Client: The target is NADH dehydrogenase [ubiquinone] 1 alpha subcomplex assembly factor 3, from Tremellomycetes.

Target sequence: MLRTQLARSLRAATARPLAARAFHTTPATRLQNLFETPENPPLSVHKLTDKGFILSDGLVVPGGAIFAEGKVFLWDVDPPRGDGSQGIDKAWAGWGVERFAVFERLVPRPEILLFGTGARVIPAPPEIRDYISSLGIQLDIMDTRNAASTYNLLFEEGRTVSAALCPLLPVDPRTGGPRSA

Starting minibinder: MRRFKVSSDHPAFKLDPVPAEEDDGSNIRWPTPAGKSLRLRDINDEGIVTILRIDRDGELHEIELKVEEV

Consultant: Every structure and binding effect discussed here is predicted by computation rather than measured.

Client: The first variant makes the binder swaps N27H, S37F and T50E. N27 and S37 hydrogen-bond to the target backbone at D57 and V60, and T50 grazes target R3. How does it fare?

Consultant: It ranks about level with the start, which remains the working design. The binder shifts, H27 rests on target L59, and F37 meets target P62 as binder K36 leaves it. New packing may offset the lost hydrogen bonds.

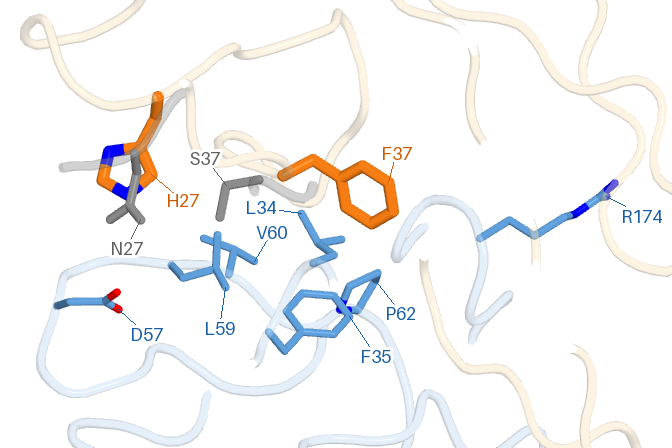
S37F and N27H near target D57, L59, V60 and P62, with old side chains gray, new ones orange and target residues blue. Each close-up shows one of several predicted models, with close polar atoms joined by dashes; only those that persist from model to model count as bonds in the text.

Client: What about I51L, R53K and I54V? I51 packs against target L2, and R53 forms a salt bridge with target D76. I54 lies against the target's F73, W75 and V102, pairing backbones with L74 and D76.

Consultant: The calculation strongly disfavors it and finds no reliable binding position. The swaps are conservative, but all fall on a strand that pairs with the target, where exact shape and reach probably matter. None can be blamed individually.

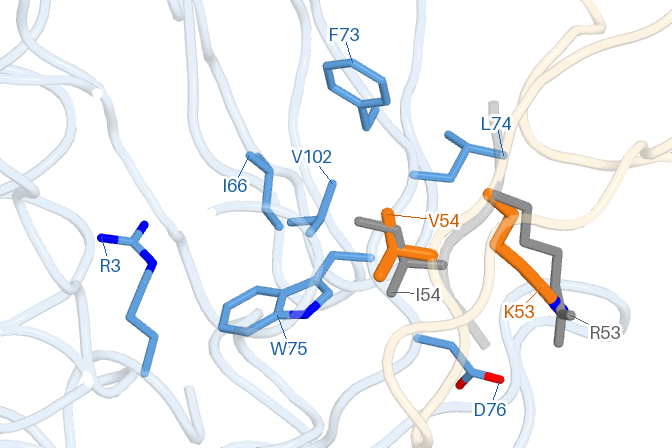
I54V and R53K beside target F73, W75, D76 and V102.

Client: Suppose we take D45N, E46R and L52N. The two loop acids have no lasting target contact, while L52 packs on target K71 and F73 and pairs backbones with L74.

Consultant: That is a far poorer predicted binder, with no dependable placement. Putting a polar asparagine against an aromatic ring is a plausible cause, though the loop's altered charge could contribute.

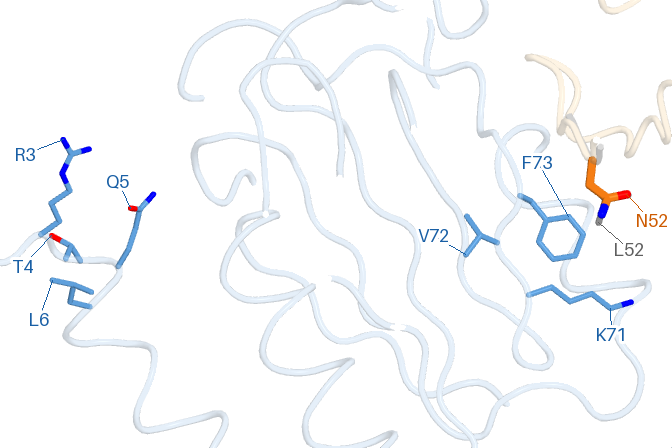
L52N near target K71, V72 and F73.

Client: And I51T alone, at the residue that leans on target L2?

Consultant: It ranks far lower, and the complex cannot be modelled with confidence. Threonine keeps isoleucine's branching but is smaller and more polar. I infer that this position needs hydrophobic bulk, either for the target or for the binder's own fold.

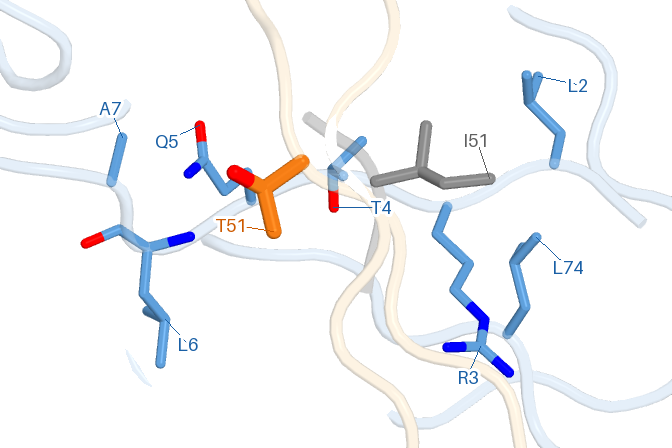
I51T overlaid on the earlier pose, near target L2, R3 and L74.

Client: How about L38Y, R39Y and R41Y? L38 brushes target L59, R39 packs on it and makes a salt bridge with target D57, and R41 has no steady partner.

Consultant: Binding is predicted to be much weaker, and no convincing arrangement emerges. Tyrosine cannot replace the charge pairing with D57, and so many rings may crowd this stretch.

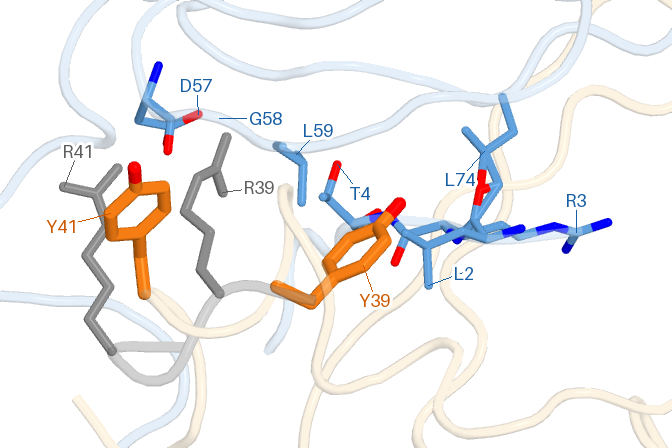
R41Y and R39Y overlaid on the earlier pose, near target D57, G58 and L59.

Client: Next come D45N, E46D and L65W, all at positions without a stable target contact.

Consultant: The variant is disfavored by the calculation. The new residues stay off the target too, although the binder moves and its I51 reaches target L74. These contacts don't explain the decline.

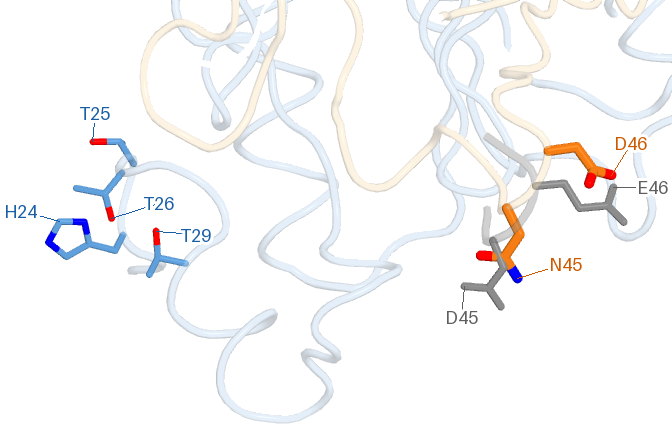
D45N and E46D with target H24, T25, T26 and T29.

Client: What happens with P33G, K36M and E46D? P33 skims target K51, K36 lies on target P62, and E46 has no regular partner.

Consultant: This one is predicted to bind more tightly and becomes the working design. The pose adjusts, but the three positions keep much the same contacts. Uncharged methionine may suit the nonpolar P62 ring better than lysine, and glycine may relax the loop, but their effects aren't separated.

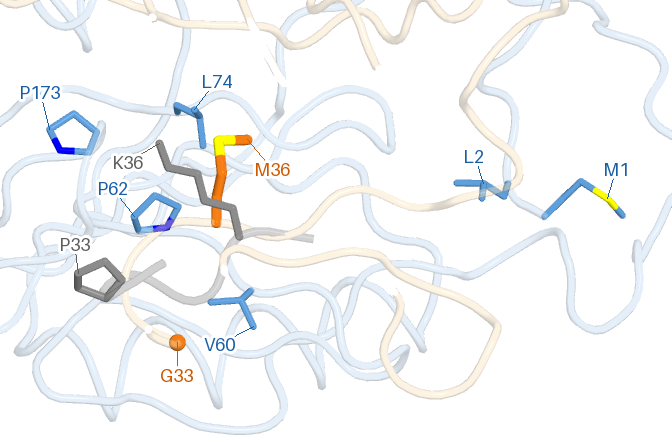
K36M and P33G near target V60, P62, L74 and P173.

Client: From there, consider A34S, M36I and G58L. A34 touches target G176, M36 sits on target P62, and binder G58 is just within reach of target E98 and R99.

Consultant: It ranks much lower, despite added contacts. In a shifted pose, S34 hydrogen-bonds to the target backbone at T175 and G176, I36 adds target L74, and L58 presses on E98 and R99. The contacts offer no clear cause; perhaps the binder needs glycine's backbone freedom at 58.

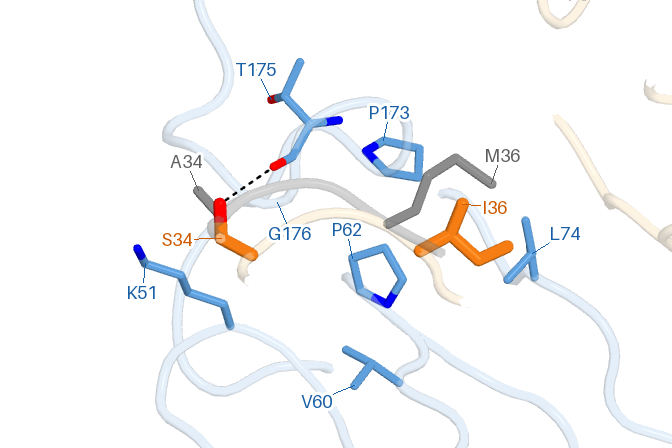
M36I and A34S near target P62, L74, T175 and G176.

Client: What of S37V alone? In the working design, S37 packs on target V60 and hydrogen-bonds to its backbone, including through its own main chain.

Consultant: The result is a much poorer predicted binder. V37 ends up on target G58 without those bonds. Binder W30 takes over target P62 from M36, and binder R53 loses its packing on target D76. Serine seems to hold the strand in place. The earlier S37F variant gave up a bond to V60 without cost, but it gained packing on P62 and carried other swaps.

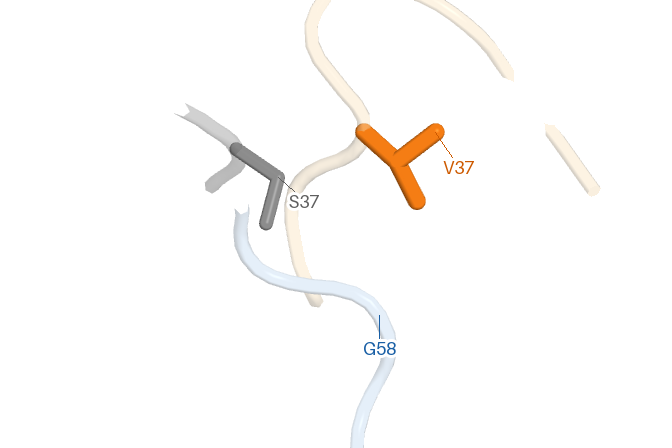
S37V near target G58, with the old binder overlaid on the new pose.

Client: And R39V, replacing the arginine that pairs with target D57 and rests on L59?

Consultant: It is predicted to bind more weakly. The binder shifts, and valine only grazes L59. Arginine probably serves twice here, its long stem covering the leucine while its charged tip reaches the acid.

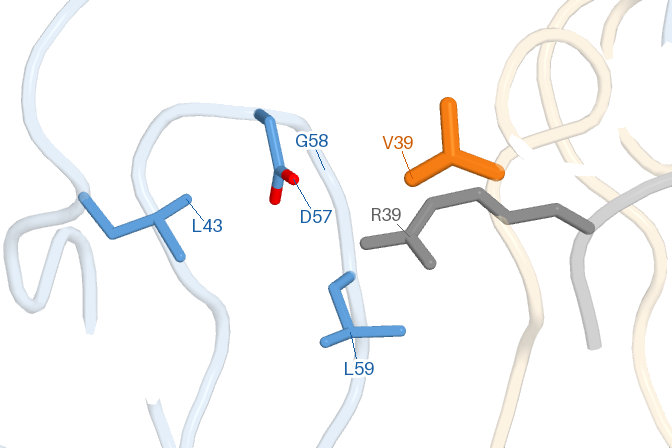
R39V near target L43, D57 and L59.

Client: Take K14E, E59L and L60F. K14 lightly touches target R174, E59 has no firm contact, and L60 packs against target F73.

Consultant: The ranking is essentially unchanged, so the working design stays. E14 and binder L59 remain as peripheral as their predecessors, F60 keeps the F73 contact, and binder A34 gains a backbone bond to target G176. Position 60 apparently accepts either hydrophobic side chain.

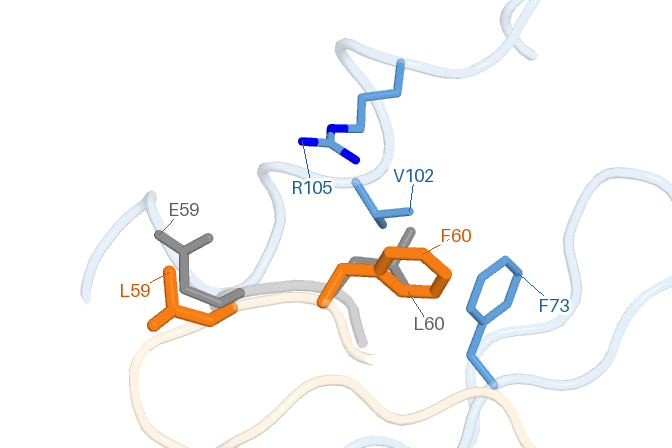
L60F and E59L near target F73, V102 and R105.

Client: What does R53Y do? R53 packs on target L74 and D76 and forms a salt bridge with D76, with the positive target R174 nearby.

Consultant: The calculation favors it, making it the new working design. Y53 keeps the packing and hydrogen-bonds to D76. Binder F13 gains target L74, binder K14 makes a backbone hydrogen bond with R174, and binder R56 meets target R179. Tyrosine likely helps by satisfying the acid without repelling R174.

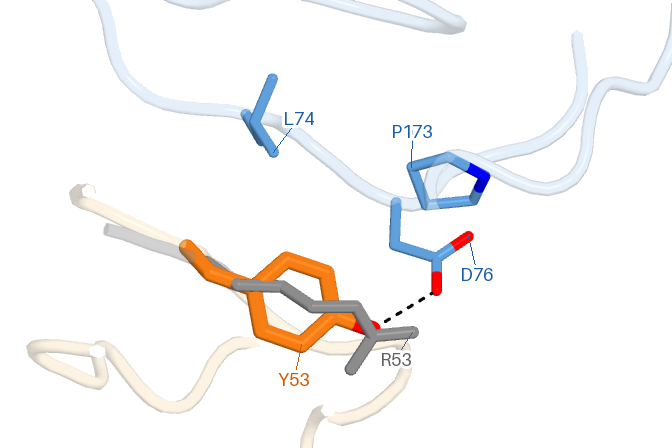
R53Y beside target L74, D76 and P173.

Client: Now L15A, L38A and E62Q. The leucines make glancing contact with target R174 and L59, respectively, and E62 lies against target T4.

Consultant: This variant ranks lower. A15 leaves the target, A38 still brushes L59, and Q62 just reaches target L10. Binder Y53 picks up R174, but K14 loses its bond there. Trimming the leucines may remove support within the binder.

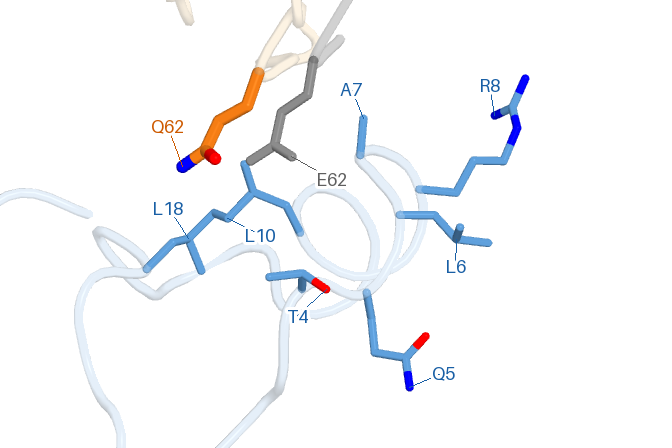
E62Q near target T4, Q5 and L10.

Client: What about K14P by itself, given the backbone hydrogen bond between K14 and target R174?

Consultant: It is neither a better nor a poorer predicted binder, and isn't kept. P14 has no steady target contact, which suggests that the bond is dispensable.

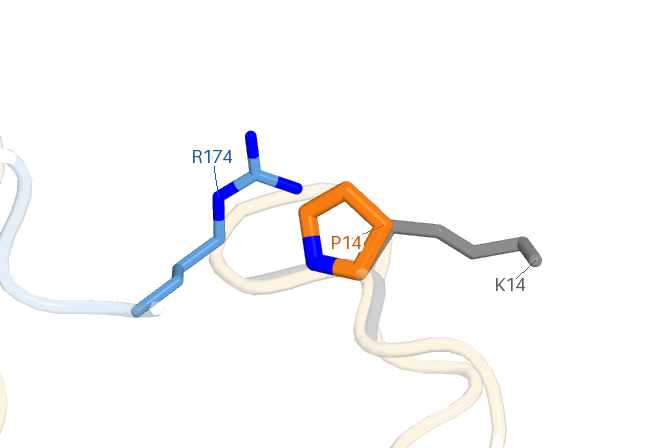
K14P next to target R174.

Client: Then L15E, G33Y and L60F? L15 and G33 sit at the fringes of target R174 and K51, and L60 is on target F73.

Consultant: The calculation disfavors this heavily. The binder shifts, E15 and Y33 make no lasting contact, and F60 touches target F73 and R105. Binder F13 loses target P173, and K14 its bond to R174. Since L60F was tolerated earlier, I suspect the loop swaps.

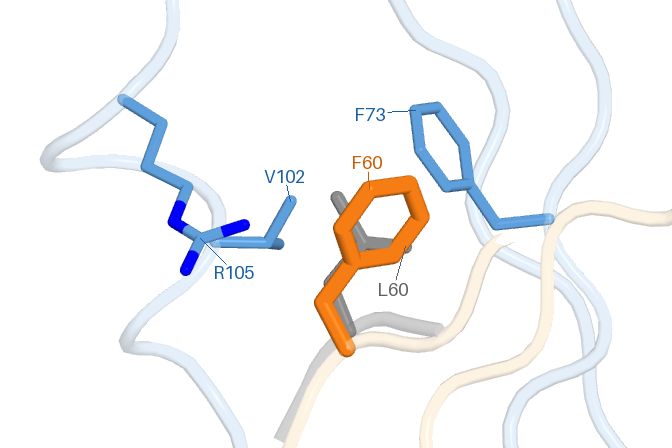
L60F near target F73, V102 and R105.

Client: Consider K14P with P31L and V70L. K14 has its bond to target R174, while P31 and V70 have no consistent contact.

Consultant: Tighter binding is predicted, and this becomes the working design. In an adjusted pose, P14 packs on R174 and keeps a backbone bond to it. Binder A34 gains target P62, and binder S37 gains target L59. Neither new leucine settles on the target. K14P alone left the ranking level, so one or both leucines probably help indirectly, perhaps together with the proline.

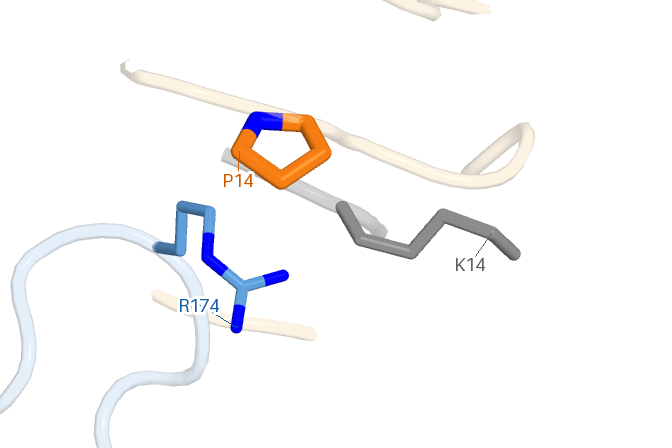
K14P beside target R174.

Client: How do R39G, I54Q and L60F fare? R39 engages target D57 and L59. I54 packs on target F73, W75 and V102 while pairing with L74 and D76, and L60 touches F73.

Consultant: The variant ranks far lower. The pose moves, and G39 loses the salt bridge and hardly reaches L59. Q54 keeps the strand pairing and W75, and hydrogen-bonds to the target backbone at E98 and R99, but gives up F73 and V102. F60 stays on F73. The lost charge pair and hydrophobic packing probably both contribute.

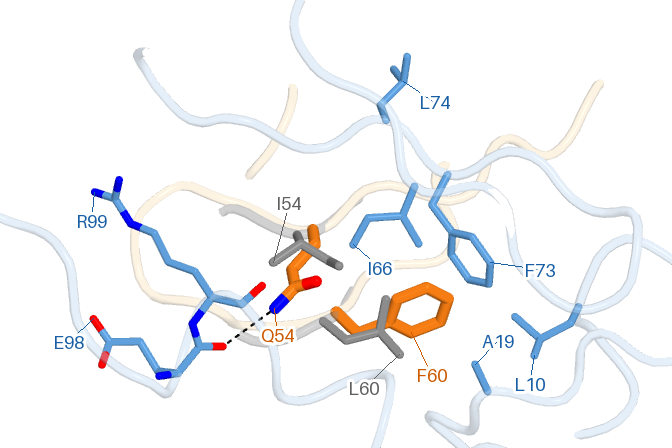
I54Q and L60F near target F73, L74, E98 and R99.

Client: Which design is best overall?

Consultant: The one carrying K14P, P31L, P33G, K36M, E46D, R53Y and V70L. It is a far better predicted binder than the start, with a confidently modelled interface.

Final sequence: MRRFKVSSDHPAFPLDPVPAEEDDGSNIRWLTGAGMSLRLRDINDDGIVTILYIDRDGELHEIELKVEEL

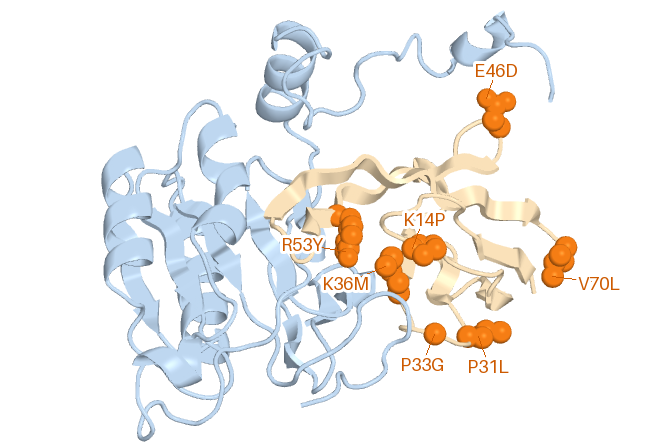
The final complex, with the target pale blue, the binder pale orange and side chains that differ from the start as orange spheres.

Client: So what does this target want from a binder?

Consultant: The predictions favor binder strands that pair with the target backbone at V60 and at L74 and D76. Around target F73, they favor hydrophobic side chains: leucine at binder 52, isoleucine at 54, which also reaches W75 and V102, and leucine or phenylalanine at 60. Binder 53 does better with tyrosine than arginine, covering target L74 and bonding to D76 without a positive charge near R174.

On the other strand, the predictions favor serine at binder 37 for target V60, and arginine at 39 for target D57 and L59. The best design also sets binder M36 on target P62 and L74, F13 and P14 against target R174, and R56 by target D76 and D78, though their individual benefits are unproven.

The clearest swaps to avoid are threonine at binder 51 and valine at 37 or 39. Polar residues at 52 and 54 also look unfavorable, although they appear only alongside other swaps.